Side-chain swaps in a minibinder against a cupin protein

Our target was the cupin type-2 domain-containing protein from Alphaproteobacteria.

Target sequence: MRIMRFEDARSYDAADHFGMHGLRLFPPVGEEPQGGALICGVSHFLPGGGAQMKASPRVRFYFLLSGEITIGTNGSADILKKNDSCMIPPGEQRSILNHTNDVATMLVVIAEE

Starting binder sequence: MPTADELLEELSKDEEFELVIQKQGDTWNILVYSKVPGKFKRRIEYLRDDYDLYWKKINPRLWYFRIKRRQ

This is the structural model for those sequences.
Amino acid sequence: MRIMRFEDARSYDAADHFGMHGLRLFPPVGEEPQGGALICGVSHFLPGGGAQMKASPRVRFYFLLSGEITIGTNGSADILKKNDSCMIPPGEQRSILNHTNDVATMLVVIAEE
Amino acid sequence: MPTADELLEELSKDEEFELVIQKQGDTWNILVYSKVPGKFKRRIEYLRDDYDLYWKKINPRLWYFRIKRRQ
């Protein structure tokens, strides 16, 4: 069993994100992901922050811990509120926008195949 | 005294702080990742003369600040 204390989580860079600070939970910064593992992080989005419309070969799971956030997909958009979640299948494009005037906090889990 | 823009540019060069800054109109929203985020708070305190300042601690190393020019 491994525990990540929130105060020990280190920042990581995420391409194609703006106005966002990412904290890596697992694997910890400096360790390589292994096949079959989860990549877990907590993203904090400033007002107007988000991510460009982009696809991934991996499934993405989002869970909103605090605030509200708009998730766009091909042809649609929806708002996640506190305790809402969404699953984005491989190959599906998504965008992210914090449309509010407060920080939005989101758990991000990516399945490493 | 430097403006908010000038001060934040200076603070972005300080290795003690990792900053994410998003400006929308007259409002600056800032995430500060640092071993010493309270030092950032002290460095911006003089802006209270012309700006409304708000902050909260997200965790010991990650603080959120909002700086808004008064109308």

All the structures and binding changes here were predicted by computer, and none was measured in the lab.

We begin with N29I, on the binder's second strand, where Asn29 lay against the target's Leu46 and Pro47. What this swap produced was weaker predicted binding, so the starting binder remained the parent, meaning the best design so far. Isoleucine touched the same residues, but nearby, binder Gln22 lost its hydrogen bond to the backbone of target Gly48. The branched side chain may have disturbed the fit along that loop.

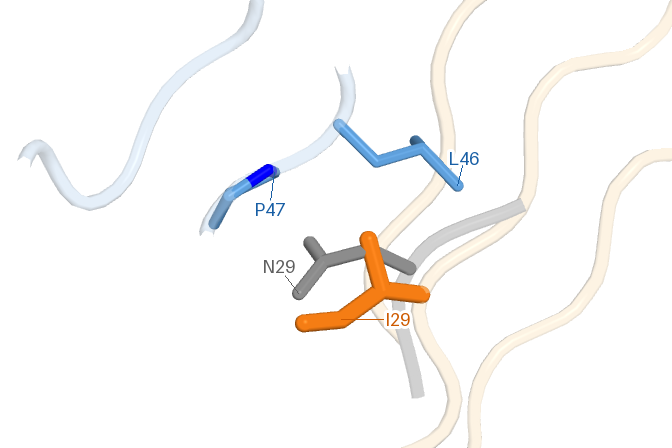
N29I beside target Leu46 and Pro47, with the old side chain gray, the new one orange and target residues blue, as in every close-up. Here and below, any dashes link polar atoms that lie close in one sampled model; the text goes by what most predictions agree on, which may be fewer bonds.

R61E reversed the charge of a binder loop residue that sat near the target's Arg10, positive beside positive. Compared with the parent, it gave looser predicted binding. The glutamate formed no salt bridge with that arginine and only grazed target Glu7, so it may have traded one like-charged neighbor for another.

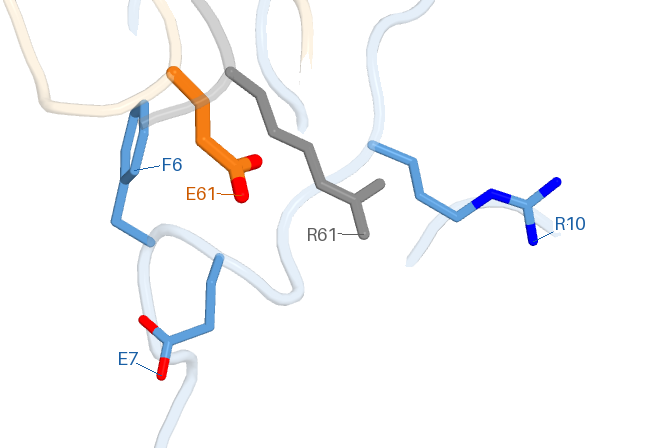
R61E with target Phe6, Glu7 and Arg10.

Q24N shortened a glutamine on the binder's first strand that rested on target Pro47. The modeled complex suggested no real change in binding, and the parent stayed. Asparagine made no lasting contact with the target, which implies that the original contact contributed little.

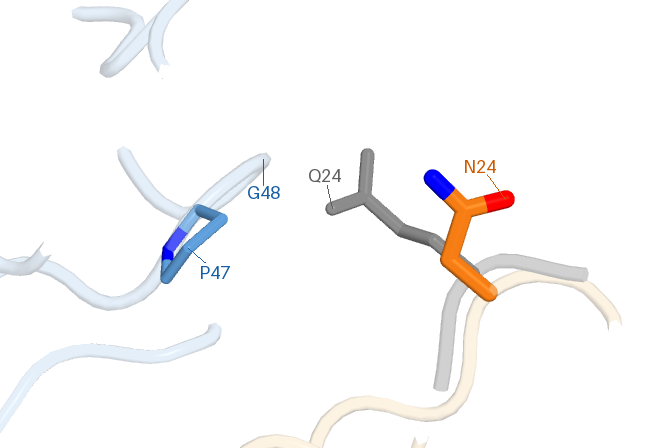
Q24N with target Pro47 and Gly48.

On the same strand, I21V trimmed an isoleucine that only brushed target Leu46. What came out was essentially unaltered predicted binding. Valine brushed that leucine too, as we might expect of a position marginal to the interface, and the swap was not kept.

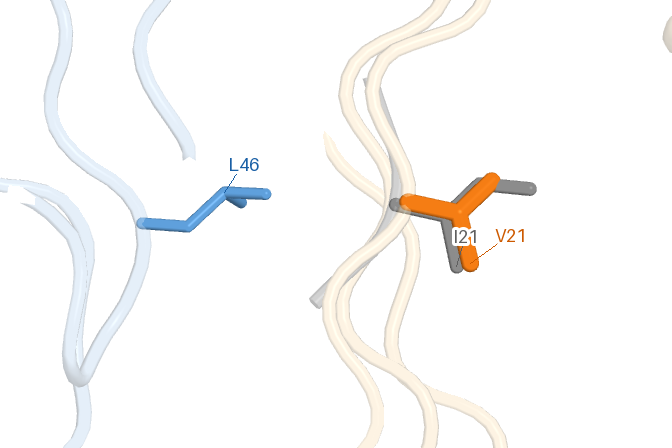
I21V near target Leu46.

V20E put a charge where binder Val20 had nestled against the target's Gly19, Met20 and Leu46. Set against the parent, the design gave equivalent predicted binding and was left behind. Glutamate hydrogen-bonded to the backbone of target Gly19, while the valine's packing disappeared, along with hydrogen bonds from binder Glu18 and Gln22. Gains and losses may have roughly canceled.

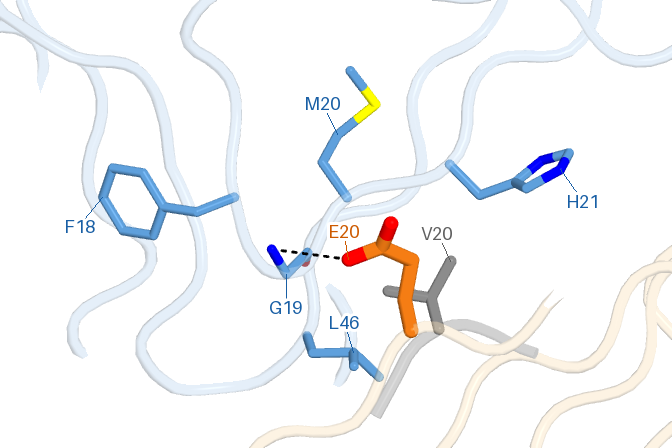
V20E among target Gly19, Met20, His21 and Leu46.

Y33Q replaced a ring on the binder's second strand that lay across target Arg10, Ser11, His21 and Leu23. The model suggested that binding stayed about level, so tyrosine remained. Glutamine hydrogen-bonded to the target's Ser11 and His21 and still leaned on the histidine. Polar contacts could apparently stand in for the ring's broader packing.

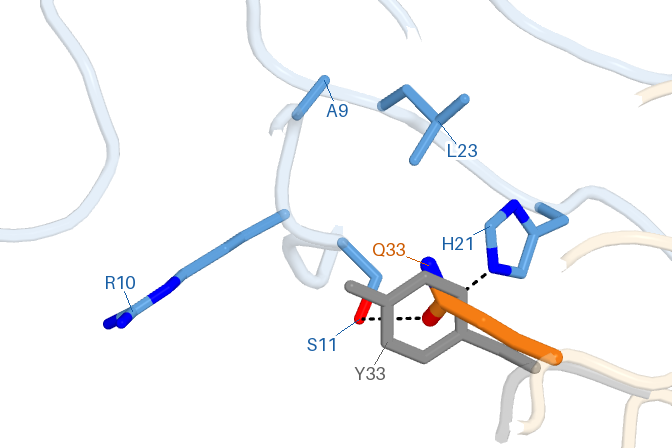
Y33Q with target Arg10, Ser11, His21 and Leu23.

V20F brought an aromatic ring to the binder valine's site over target Gly19, Met20 and Leu46. What it produced was far weaker predicted binding. Phenylalanine kept those neighbors and added target His21, but the binder's Gln22 lost its hydrogen bond and its Gln24 came off target Pro47. The ring was probably too bulky to let the rest of the strand settle.

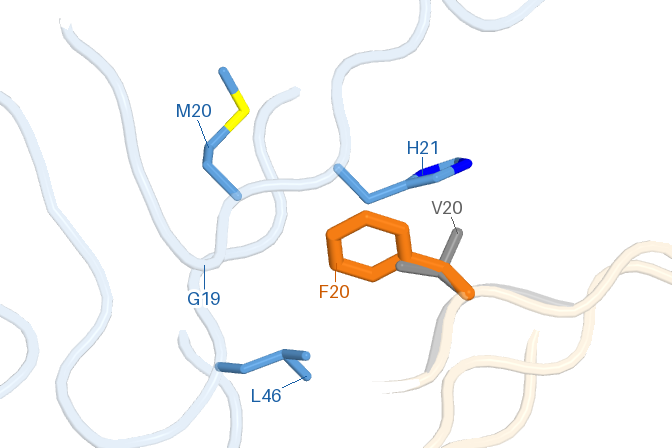
V20F with target Gly19, Met20, His21 and Leu46, the old binder laid onto the new pose.

Over on the binder's fourth strand, Y64M replaced a tyrosine that touched target Leu46 and Val103. Relative to the parent, predicted binding was equivalent, and the swap was dropped. Methionine retained only the contact with Val103, suggesting that the ring was dispensable.

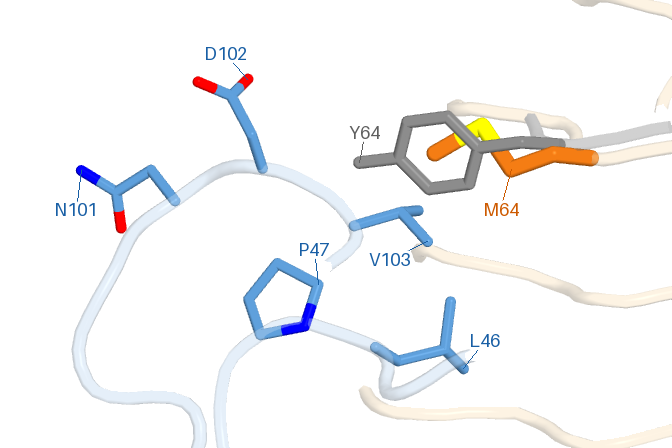
Y64M with target Leu46 and Val103.

Y64R exchanged that same tyrosine, with its contacts to target Leu46 and Val103, for a positive side chain. The modeled complex indicated little change in binding, and the parent stood. Arginine touched target Val103 and formed a salt bridge with target Asp102. An exposed charge pair often gains little over contact with water, which may be why this one brought no clear benefit.

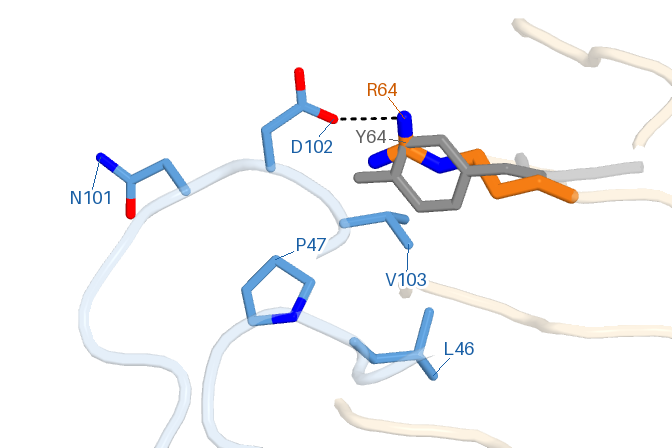
Y64R with target Leu46, Asp102 and Val103.

V20L added a carbon to the binder side chain facing target Gly19, Met20 and Leu46. The result was weaker predicted binding. Leucine reached the same residues, but the binder's Gln22 hydrogen bond and Gln24 contact were lost, as with phenylalanine. We can infer that extra hydrophobic bulk fitted poorly here, whereas the flexible, polar glutamate had found a compensating hydrogen bond.

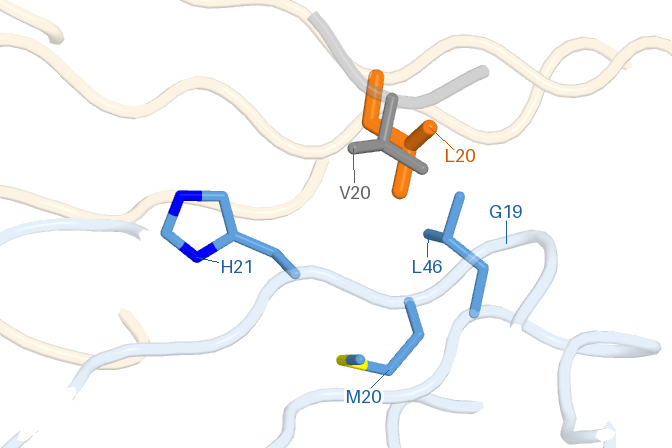
V20L among target Gly19, Met20, His21 and Leu46.

R66T removed an arginine on the binder's fourth strand that skimmed target Asn101 and Asp102. Compared with the parent, it gave much the same predicted binding and was not adopted. Threonine had no persistent target contact, so the arginine had probably added little in this parent, despite the nearby acid.

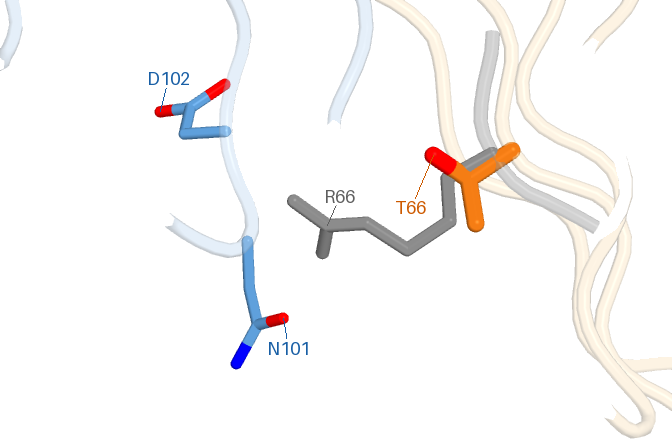
R66T near target Asn101 and Asp102.

V20A cut back the binder valine that met target Gly19, Met20 and Leu46. The model suggested that binding hardly changed, and valine stayed. Alanine reached only the glycine. This position seemed to tolerate lost packing better than added hydrophobic bulk.

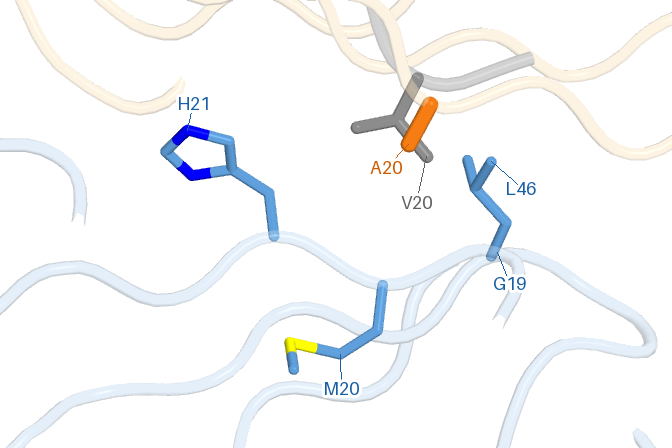
V20A with target Gly19, Met20, His21 and Leu46.

L62W placed tryptophan on the binder's fourth strand, where leucine sat against target His21, Leu23 and His44. What this produced was far weaker predicted binding. Tryptophan touched the same residues, while the binder's Val20, Gln22 and Gln24 all lost interactions over on the first strand. The large ring likely shifted how the whole sheet lay on the target.

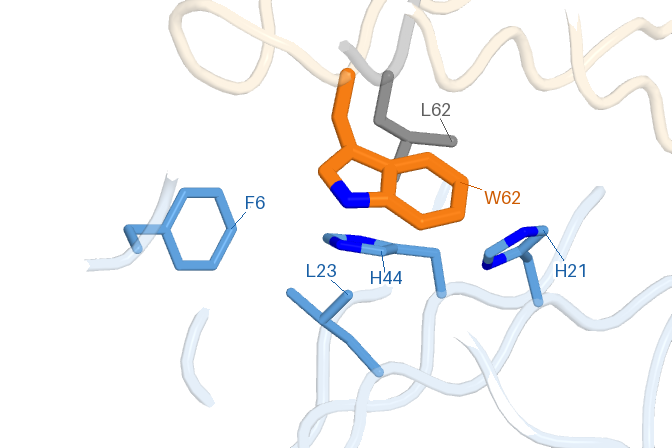
L62W with target Phe6, His21, Leu23 and His44.

Q22N shortened the binder glutamine that touched target Gly19 and Leu46 and hydrogen-bonded to the backbone of target Gly48. Against the parent, it gave tighter predicted binding, and this design became the new parent. Asparagine stayed on Leu46 and bonded to the backbone of target Pro47 instead. The shorter amide may have suited the distance to this loop, with less flexibility to give up on binding.

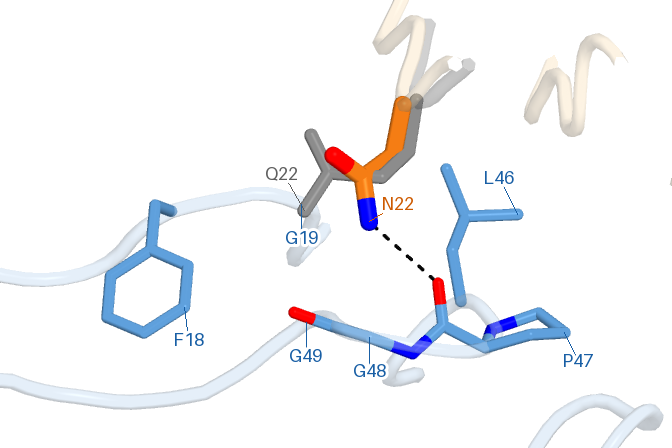
Q22N with target Gly19, Leu46, Pro47 and Gly48.

N59D introduced a negative charge on the binder's third strand, where asparagine rested against target Phe6. The modeled complex suggested that this tightened binding, and the swap joined Q22N in the parent. Aspartate still touched Phe6, while binder Tyr64 gained contact with target Pro47 and binder Tyr33 lost contact with target Ser11. These contacts do not clearly explain the gain.

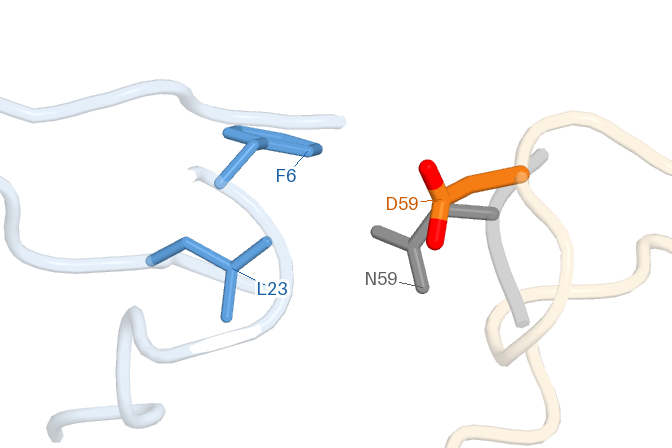
N59D with target Phe6 and Leu23.

N22H put a ring in place of the binder asparagine that touched target Leu46 and bonded to the Pro47 backbone. What followed was essentially unaltered predicted binding, so asparagine was retained. Histidine lay against target Gly19, Leu46 and Gly48 and bonded to the Gly48 backbone, as glutamine had. The side chain's fit therefore probably mattered more than which backbone group it reached.

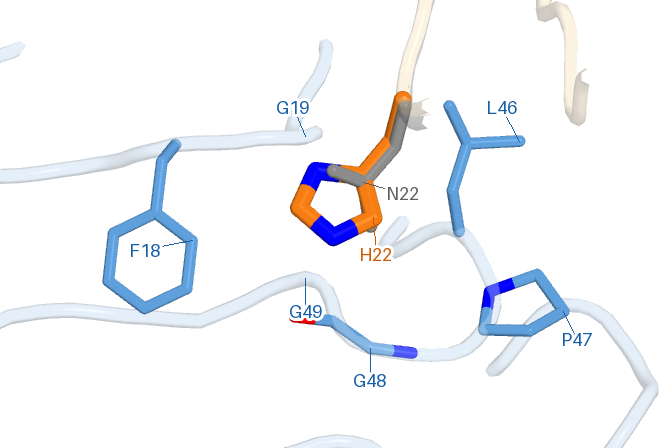
N22H with target Gly19, Leu46, Pro47 and Gly48.

L31K put a charge on the binder's second strand, where leucine lay against target His44 and Leu46. Compared with the parent, it gave far looser predicted binding. The binder adopted a different pose, with lysine touching only Leu46. The cost of burying a charge in this central spot is a likely reason.

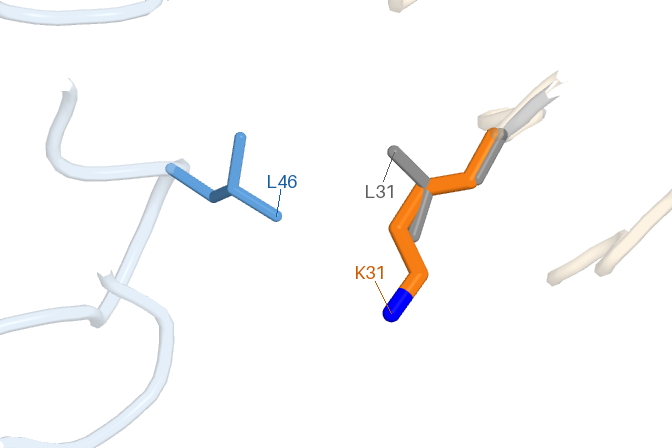
L31K with target Leu46, the old binder laid onto the new pose.

The best design overall carried Q22N and N59D. Its interface was modeled with confidence, and its predicted binding was far better than that of the starting binder.

Final binder sequence: MPTADELLEELSKDEEFELVINKQGDTWNILVYSKVPGKFKRRIEYLRDDYDLYWKKIDPRLWYFRIKRRQ

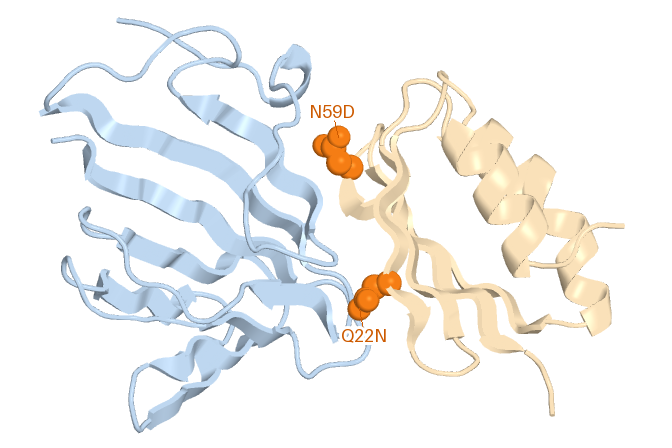
The whole final complex, with the target pale blue, the binder pale orange and the side chains changed by Q22N and N59D as orange spheres.

So what does this target want? The predictions favor a binder sheet with modest hydrophobic side chains at its center: Val20 and Leu31 against the target's Leu46, and Leu31 and Leu62 against its His44. They favor asparagine, or equally histidine, at binder position 22 to hydrogen-bond with the backbone of the target's Pro47 and Gly48 loop, and aspartate over asparagine at binder position 59, beside target Phe6.

Around that center in the final model, binder Glu18 and Tyr33 met target His21, binder Ile58 and Tyr64 covered target Val103, and binder Lys56 formed a salt bridge with target Asp102. Binder positions 24, 33, 64 and 66 each tolerated the alternatives tried. What the predictions advise against in the binder is larger hydrophobic residues at 20, tryptophan at 62, lysine at 31, isoleucine at 29 and glutamate at 61.